Scientist: The target is ribosomal protein S18 acetylase RimI from Mucilaginibacter: MKSSNLYIRPFNEADRDKLKEIYLLCRIQVFYWIDSLLFTLNDFDAHTRDEDIWVAECDGGVVGFMAVWSPDAFIHHLYIDAAHRGKGIGKALLALAKQTYPSPLSLKCLVKNEAALQFYRALGWDVAEEGSDALGDYFLMKSK

The starting binder is a nanobody, numbered sequentially: EVQLVESGGGLVQAGGSLRLSCVASGIDLSEHQLAWYRQPPGNERDWVATINSLGTYYADSVKGRFTVSRDNAKNTLYLQMNSLEPEDTATYYCWDLFTEIWGQGTLVTVSS

In silico complex, binder last:
């Protein structure tokens, strides 16, 4: 089936365990310069509290998610399982966000996360500010 | 060319019902994720409902009152709106996730 293998839907409580796993494993893998002991399964619940969560399904399973702090149109988290990256899933989640929340959208992208930075720049996102947090230096980026 | 064309809007009294249609061309609706959005006068666009092969999903404000469905033979998406309230007044749009194409919209006005 063409394009029909990717579905984006609201979060359901049955997704929680899978999303906790995706969040943990993605952060350990992508943020290789950070001590992996800083990342735990319970981080998902704490870090997504009160946020809108959109879930991506592909090939019959949950493969990623986007968490949005809706008052600020701020995309707090965007993670795709490693085996499903490069298939346009992140772009589709951002397309849904663009239609669902007021412009401009914003997000923080760690300076050392060069793959993510390249991804957002290719989609036309611009750096608005720079800052630093516990995970390192980041760019605050805004959508068009 | 992909096109989505909404119809079925109009003036209806509070408590009434309307069924909106979205006729698609250039895509096979059975293979896509379609959504209804609405834009109240002077406000931002809100997500209303989504349909895909996994099921149907609704915003809390419309659960139990609105039903999204599709007729694959007619390549048409529907939104059945029951128990309409004045706050449901908006221009209603259908949207396709994969092509990112919008319809032109159809106006629904709910009077008290």
């Amino acid at each position: 089936m063409k394009s029909s293998n990717l579905y984006i839907r609201p979060f359901n409580e049955a997704d929680r365990d899978k999303l906790k796993e995706i969040y943990l494993l993605c952060r350990i893998q992508v943020f290789y310069w950070i001590d992996s002991l800083l990342f735990t399964l319970n981080d998902f619940d704490a870090h997504t509290r009160d946020e809108d969560i959109w879930v991506a399904e592909c090939d019959g399973g949950v493969v990623g998610f986007m968490a949005v702090w809706s008052p600020d149109a701020f995309i707090h988290h965007l993670y795709i399982d490693a085996a499903h990256r490069g298939k346009g899933i992140g772009k589709a989640l951002l397309a849904l966000a663009k239609q669902t929340y007021p412009s401009p959208l914003s997000l923080k992208c760690l300076v050392k996360n060069e793959a993510a930075l390249q991804f957002y720049r290719a989609l036309g996102w611009d750096v608005a500010e720079e800052g630093s947090d516990a995970l390192g230096d980041y760019f605050l980026m805004k959508s068009k | 060319e992909v096109q989505l064309v909404e119809s079925g809007g109009g003036l209806v009294q509070a408590g009434g019902s309307l069924r909106l249609s979205c006729v698609a061309s250039g895509i096979d609706l059975s293979e896509h994720q379609l959504a209804w959005y609405r834009q109240p006068p002077g406000n931002e666009r809100d997500w209303v409902a989504t349909i895909n092969s996994l099921g149907t999903y609704y915003a809390d404000s419309v659960k139990g009152r609105f039903t999204v469905s599709r007729d694959n033979a007619k390549n048409t998406l529907y939104l059945q709106m029951n128990s309409l309230e004045p706050e449901d007044t908006a221009t209603y749009y259908c949207w396709d996730l994969f092509t990112e194409i919008w319809g032109q919209g159809t106006l629904v006005t709910v009077s008290s």

Where does it sit?

Colleague: Against the target's strand from Leu6 to Pro10 and its helix from Ala92 to Thr100. The binder's CDR1 and CDR2 meet the strand, CDR3 reaches both, and framework residues add contacts. All structures and binding outcomes here are computed, not measured.

Scientist: What happens with asparagine 52 to tyrosine, plus tryptophan 95 to isoleucine?

Colleague: The variant ranks lower. In the incumbent, our best design so far, CDR2's Asn52 rests against target Tyr7, while CDR3's Trp95 covers target Ala95, Leu96 and Gln99. The variant has no reliable placement, so either edit could be responsible.

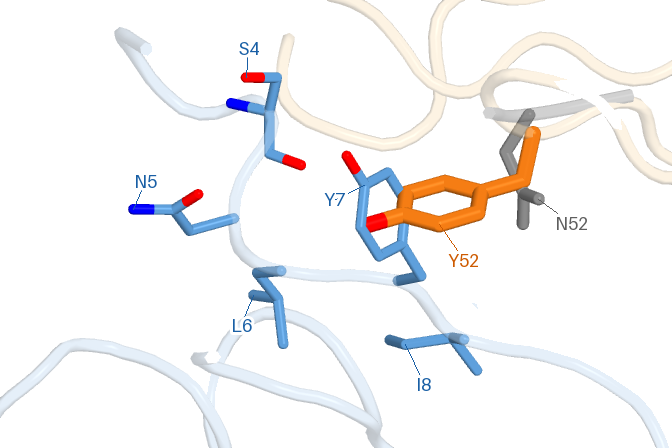
Asparagine 52 to tyrosine, overlaid on the incumbent's pose near target Tyr7, with the old side chain gray, the new orange and target residues blue. Here and below, any dashes link polar atoms that lie close in one sampled model; the description keeps to bonds found in a majority of the models.

Scientist: And glutamine 33 to aspartate with tyrosine 57 to proline?

Colleague: A predicted loss, with an uncertain pose. CDR1's Gln33 hydrogen-bonds to the backbone of target Ile8, and CDR2's Tyr57 lies against target Arg9 and Pro10. Aspartate may be too short for that bond, and proline constrains the backbone.

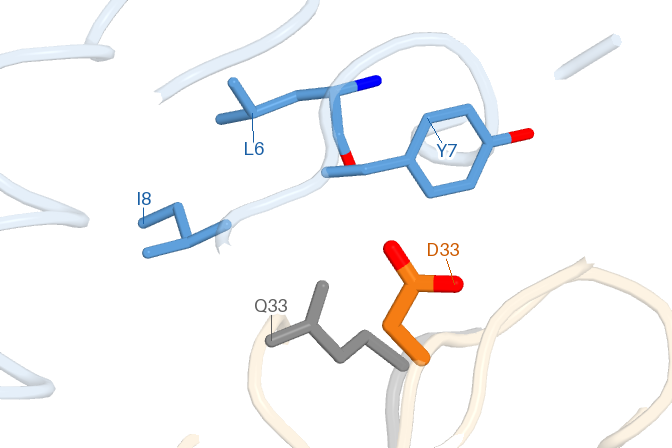
Glutamine 33 to aspartate, overlaid near target Leu6, Tyr7 and Ile8.

Scientist: Within CDR1, glutamate 31 to tyrosine and glutamine 33 to tryptophan?

Colleague: That pair comes out behind in the prediction and finds no dependable pose. Glu31 only grazes the target's N-terminus, but a bulky ring replacing Gln33 could disrupt the bond to target Ile8.

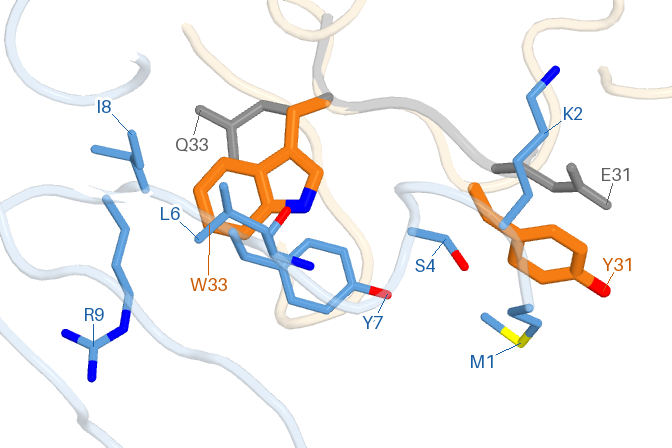
Glutamine 33 to tryptophan and glutamate 31 to tyrosine, overlaid near target Lys2, Ser4 and Ile8.

Scientist: How about asparagine 52 to arginine with tryptophan 95 to phenylalanine?

Colleague: It is predicted to be harmful, and its placement is unresolved. Arginine may crowd target Tyr7, though the smaller ring facing the target helix could also matter.

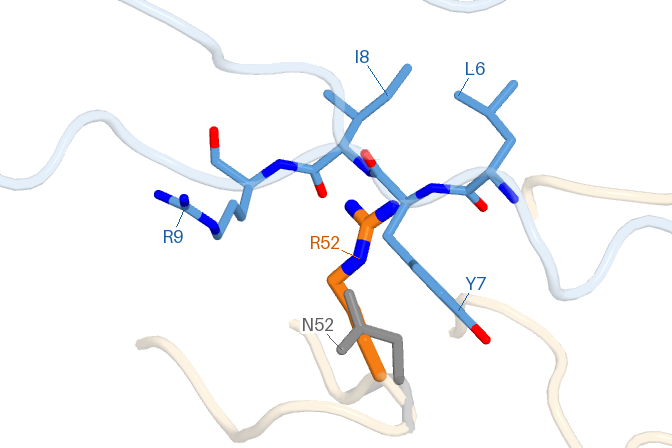
Asparagine 52 to arginine, overlaid near target Tyr7 and Arg9.

Scientist: Tryptophan 95 to threonine and phenylalanine 98 to tryptophan, both in CDR3?

Colleague: They are predicted to be tolerated, ranking about level, but the binder sits differently. Thr95 makes no lasting contact. Where Phe98 touches target Ser3 and Leu6, Trp98 instead meets target Phe74 and forms a backbone hydrogen bond with target Lys108. The starting design remains the incumbent.

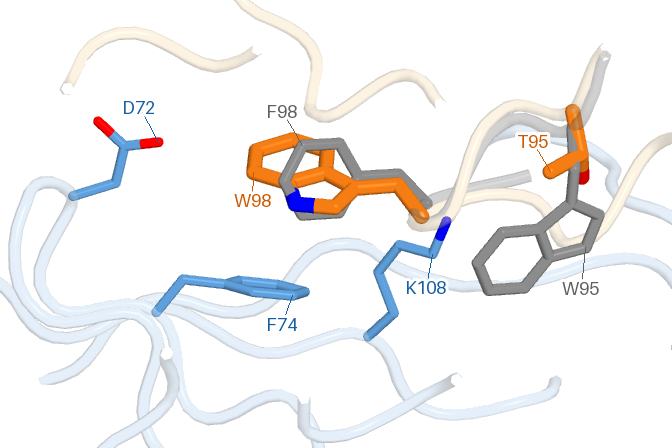
Phenylalanine 98 to tryptophan and tryptophan 95 to threonine near target Phe74 and Lys108, with the old binder overlaid on the new pose.

Scientist: What of glutamine 33 to leucine with serine 53 to phenylalanine?

Colleague: This ranks lower, without a trustworthy pose. Neither new side chain can hydrogen-bond, which plausibly costs Gln33's link to target Ile8 and the link from CDR2's Ser53 to target Tyr7.

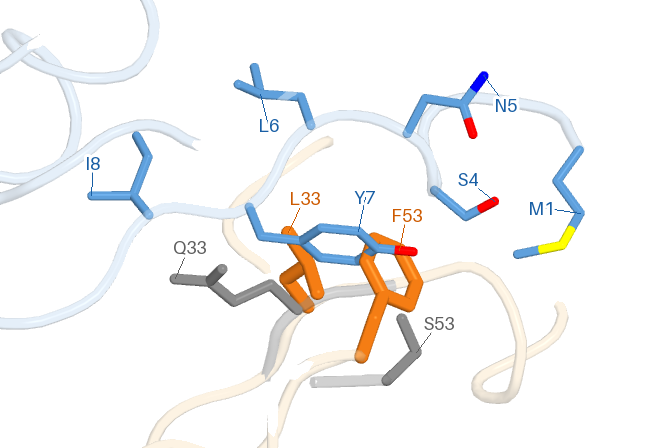
Serine 53 to phenylalanine and glutamine 33 to leucine, overlaid near target Tyr7 and Ile8.

Scientist: In CDR2, leucine 54 to isoleucine and tyrosine 57 to aspartate?

Colleague: A large predicted gain, making this the incumbent. Asp57 retains the contacts with target Arg9 and Pro10 and adds hydrogen bonds to target Tyr7, including a backbone bond. Ile54 stays on Tyr7 but trades target Glu57 for Asn5. Binder Ser53 releases Tyr7, while Gln33 and Thr50 close against it and Asn52 bonds to target Leu6's backbone. This richer network may explain the gain, though neither edit is isolated.

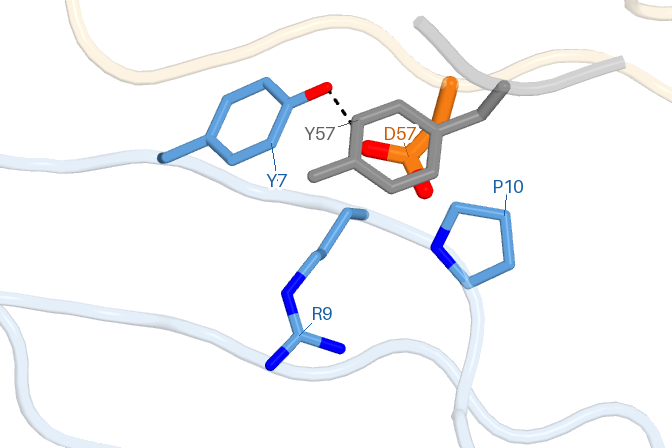
Tyrosine 57 to aspartate beside target Tyr7, Arg9 and Pro10.

Scientist: Leucine 97 to arginine with phenylalanine 98 to leucine?

Colleague: It is predicted to be very damaging, leaving the pose undetermined. CDR3's Leu97 nestles against target Ile8, Ala92 and Leu96, a nonpolar patch that probably resists a charge. The incumbent's Phe98 also touches target Lys2 and Leu6.

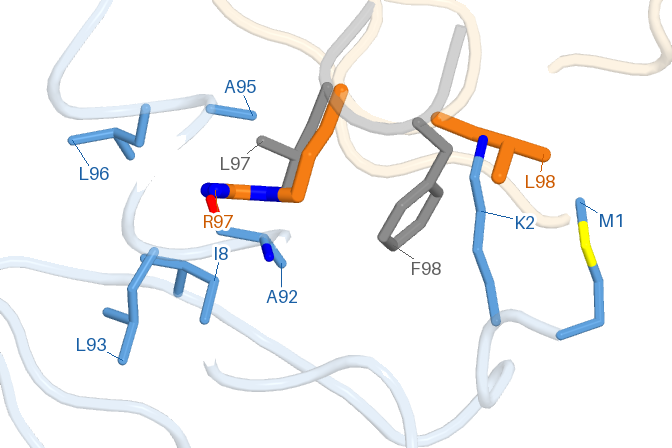
Leucine 97 to arginine and phenylalanine 98 to leucine, overlaid near target Lys2, Ile8, Ala92 and Leu96.

Scientist: Glycine 55 to glutamate and tryptophan 95 to serine?

Colleague: The variant comes out ahead in the prediction and becomes the incumbent. Ser95 gives up the helix packing and merely brushes target Gln99, but binder Arg45 and Asp96 now hydrogen-bond to that residue, perhaps because there is more room. CDR2's Glu55 leans on target Tyr7, replacing glycine's backbone bond, despite the like charge of target Glu57 nearby. Binder Ile54 loses its contacts, and Asn52 its bond to target Leu6. Credit cannot be divided between the edits.

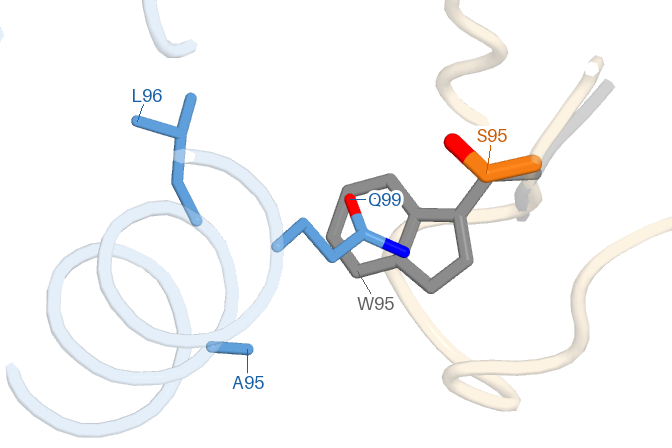
Tryptophan 95 to serine beside target Ala95, Leu96 and Gln99.

Scientist: Threonine 56 to serine alone?

Colleague: It is predicted to be helpful and is carried forward. Either side chain at this CDR2 position only skims target Tyr7, so the contacts don't explain why.

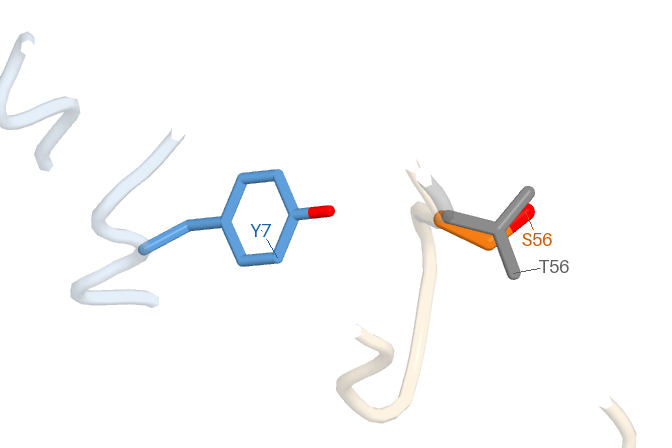
Threonine 56 to serine near target Tyr7.

Scientist: Glutamine 33 to arginine with aspartate 57 to threonine?

Colleague: That ranks far lower, and no convincing pose emerges. Both original residues touch target Tyr7 and hydrogen-bond to the strand, so the pair may loosen two anchors at once.

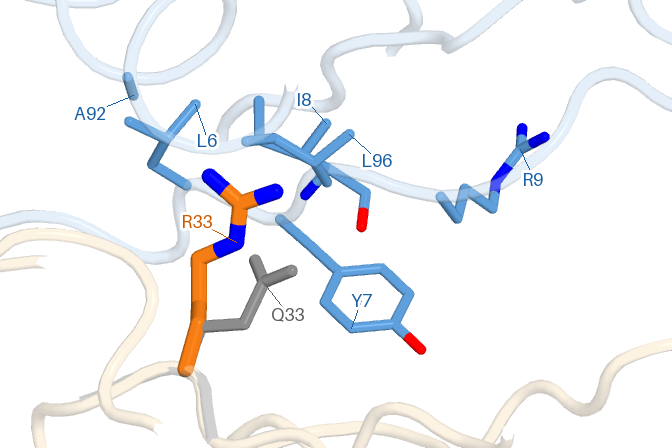
Glutamine 33 to arginine, overlaid near target Tyr7, Ile8 and Arg9.

Scientist: Aspartate 57 to asparagine with serine 95 to isoleucine?

Colleague: A large predicted loss, with no clear placement. Asparagine keeps the shape but removes a negative charge beside target Arg9, while isoleucine adds bulk near target Gln99. Either might be the cause.

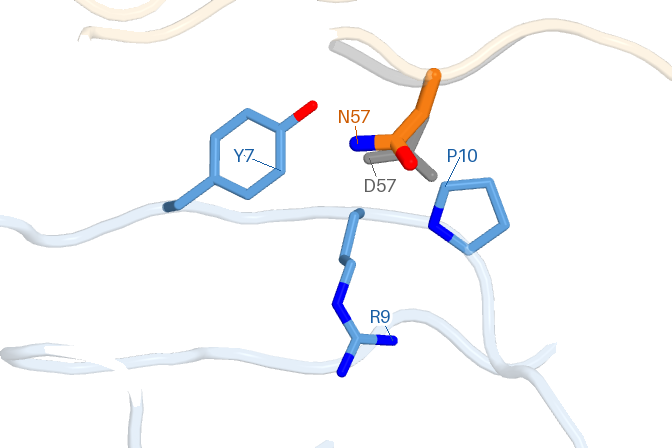
Aspartate 57 to asparagine, overlaid near target Tyr7, Arg9 and Pro10.

Scientist: Leucine 97 to glutamine and phenylalanine 98 to alanine?

Colleague: They come out far behind in the prediction, and the pose is unreliable. Leu97 now lies against target Ile8, Ala95 and Leu96, while Phe98 makes only glancing contact. A polar group on that greasy patch is again the likelier problem.

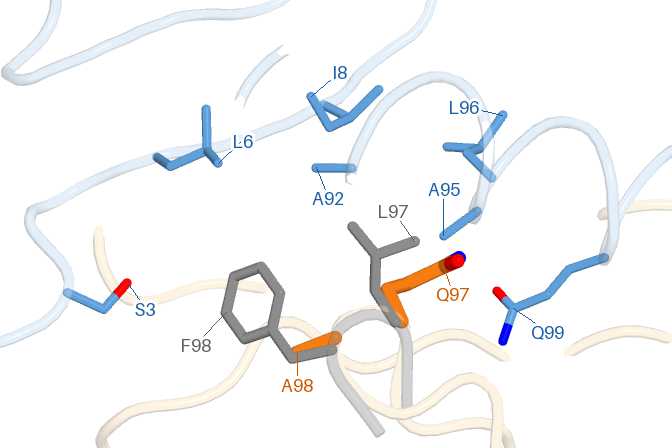
Leucine 97 to glutamine and phenylalanine 98 to alanine, overlaid near target Leu6, Ile8, Ala95 and Leu96.

Scientist: Glutamate 100 to leucine by itself?

Colleague: It is predicted to be very harmful, and the binder no longer settles convincingly. CDR3's Glu100 touches target Ala95 and forms a salt bridge with target Lys98. Leucine cannot pair with that charge, which probably explains the drop.

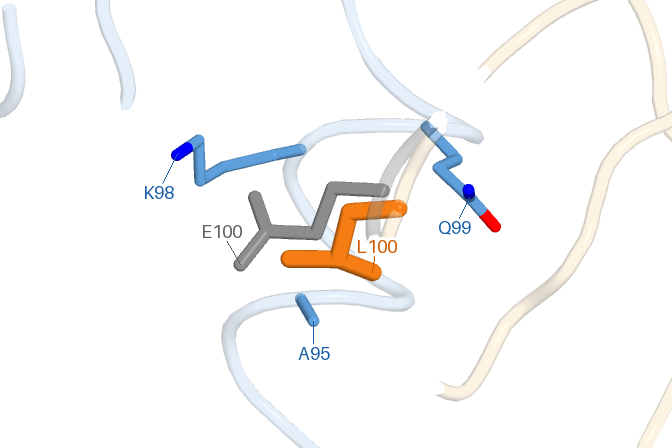
Glutamate 100 to leucine, overlaid near target Ala95, Lys98 and Gln99.

Scientist: Leucine 29 to isoleucine in CDR1, with tyrosine 58 to glutamate in CDR2?

Colleague: The pair is predicted to be advantageous and is kept. Neither position contacts the target consistently, before or after, so the reason is unclear.

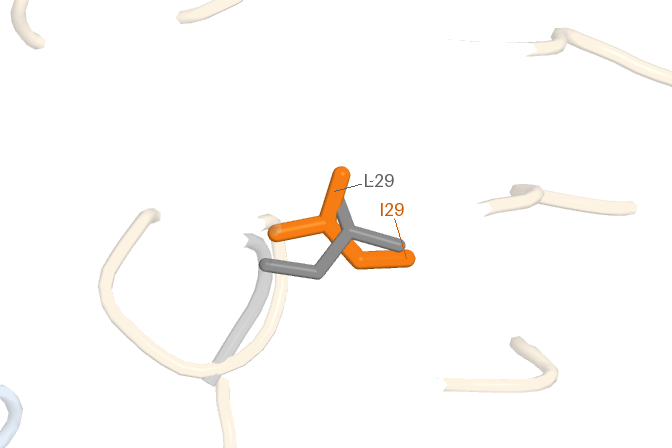
Leucine 29 to isoleucine, with no target residue close enough to draw.

Scientist: Which design is best overall?

Colleague: That one, which ranks far higher than the start and has a confidently predicted interface: EVQLVESGGGLVQAGGSLRLSCVASGIDISEHQLAWYRQPPGNERDWVATINSIESDEADSVKGRFTVSRDNAKNTLYLQMNSLEPEDTATYYCSDLFTEIWGQGTLVTVSS

It carries Ile29, Ile54, Glu55, Ser56, Asp57, Glu58 and Ser95.

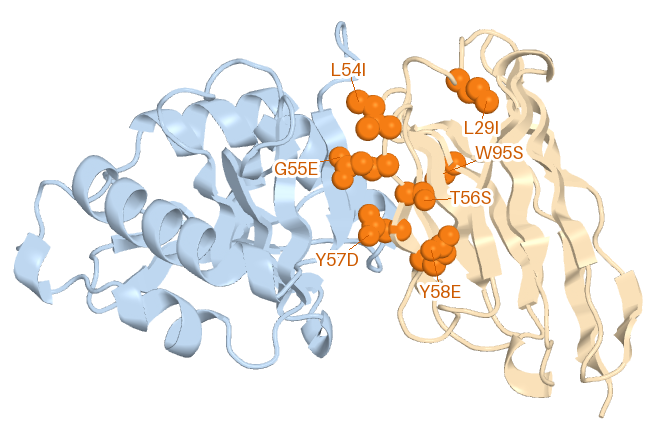
The final complex, with the target pale blue, the binder pale orange and side chains that differ from the start as orange spheres.

Scientist: So what does this target want?

Colleague: Along its strand, the predictions favor hydrogen-bonding partners: binder Gln33 for Ile8, Asn52 for Leu6, whose bond returns in the final design, and Asp57 for Tyr7. At its helix, they favor nonpolar Leu97 against Ala95 and Leu96, acidic Glu100 opposite Lys98, and small Ser95 alongside bonds from binder Arg45 and Asp96 to Gln99. Binder Tyr37 and Trp47 supply aromatic packing on target Thr100 and on Pro10 and Trp54, respectively, though neither is varied.

The predictions argue against replacing Gln33 or Asp57, enlarging position 52, or making position 97 polar, although those lessons come from paired edits. The most direct warning is against losing the glutamate at binder position 100.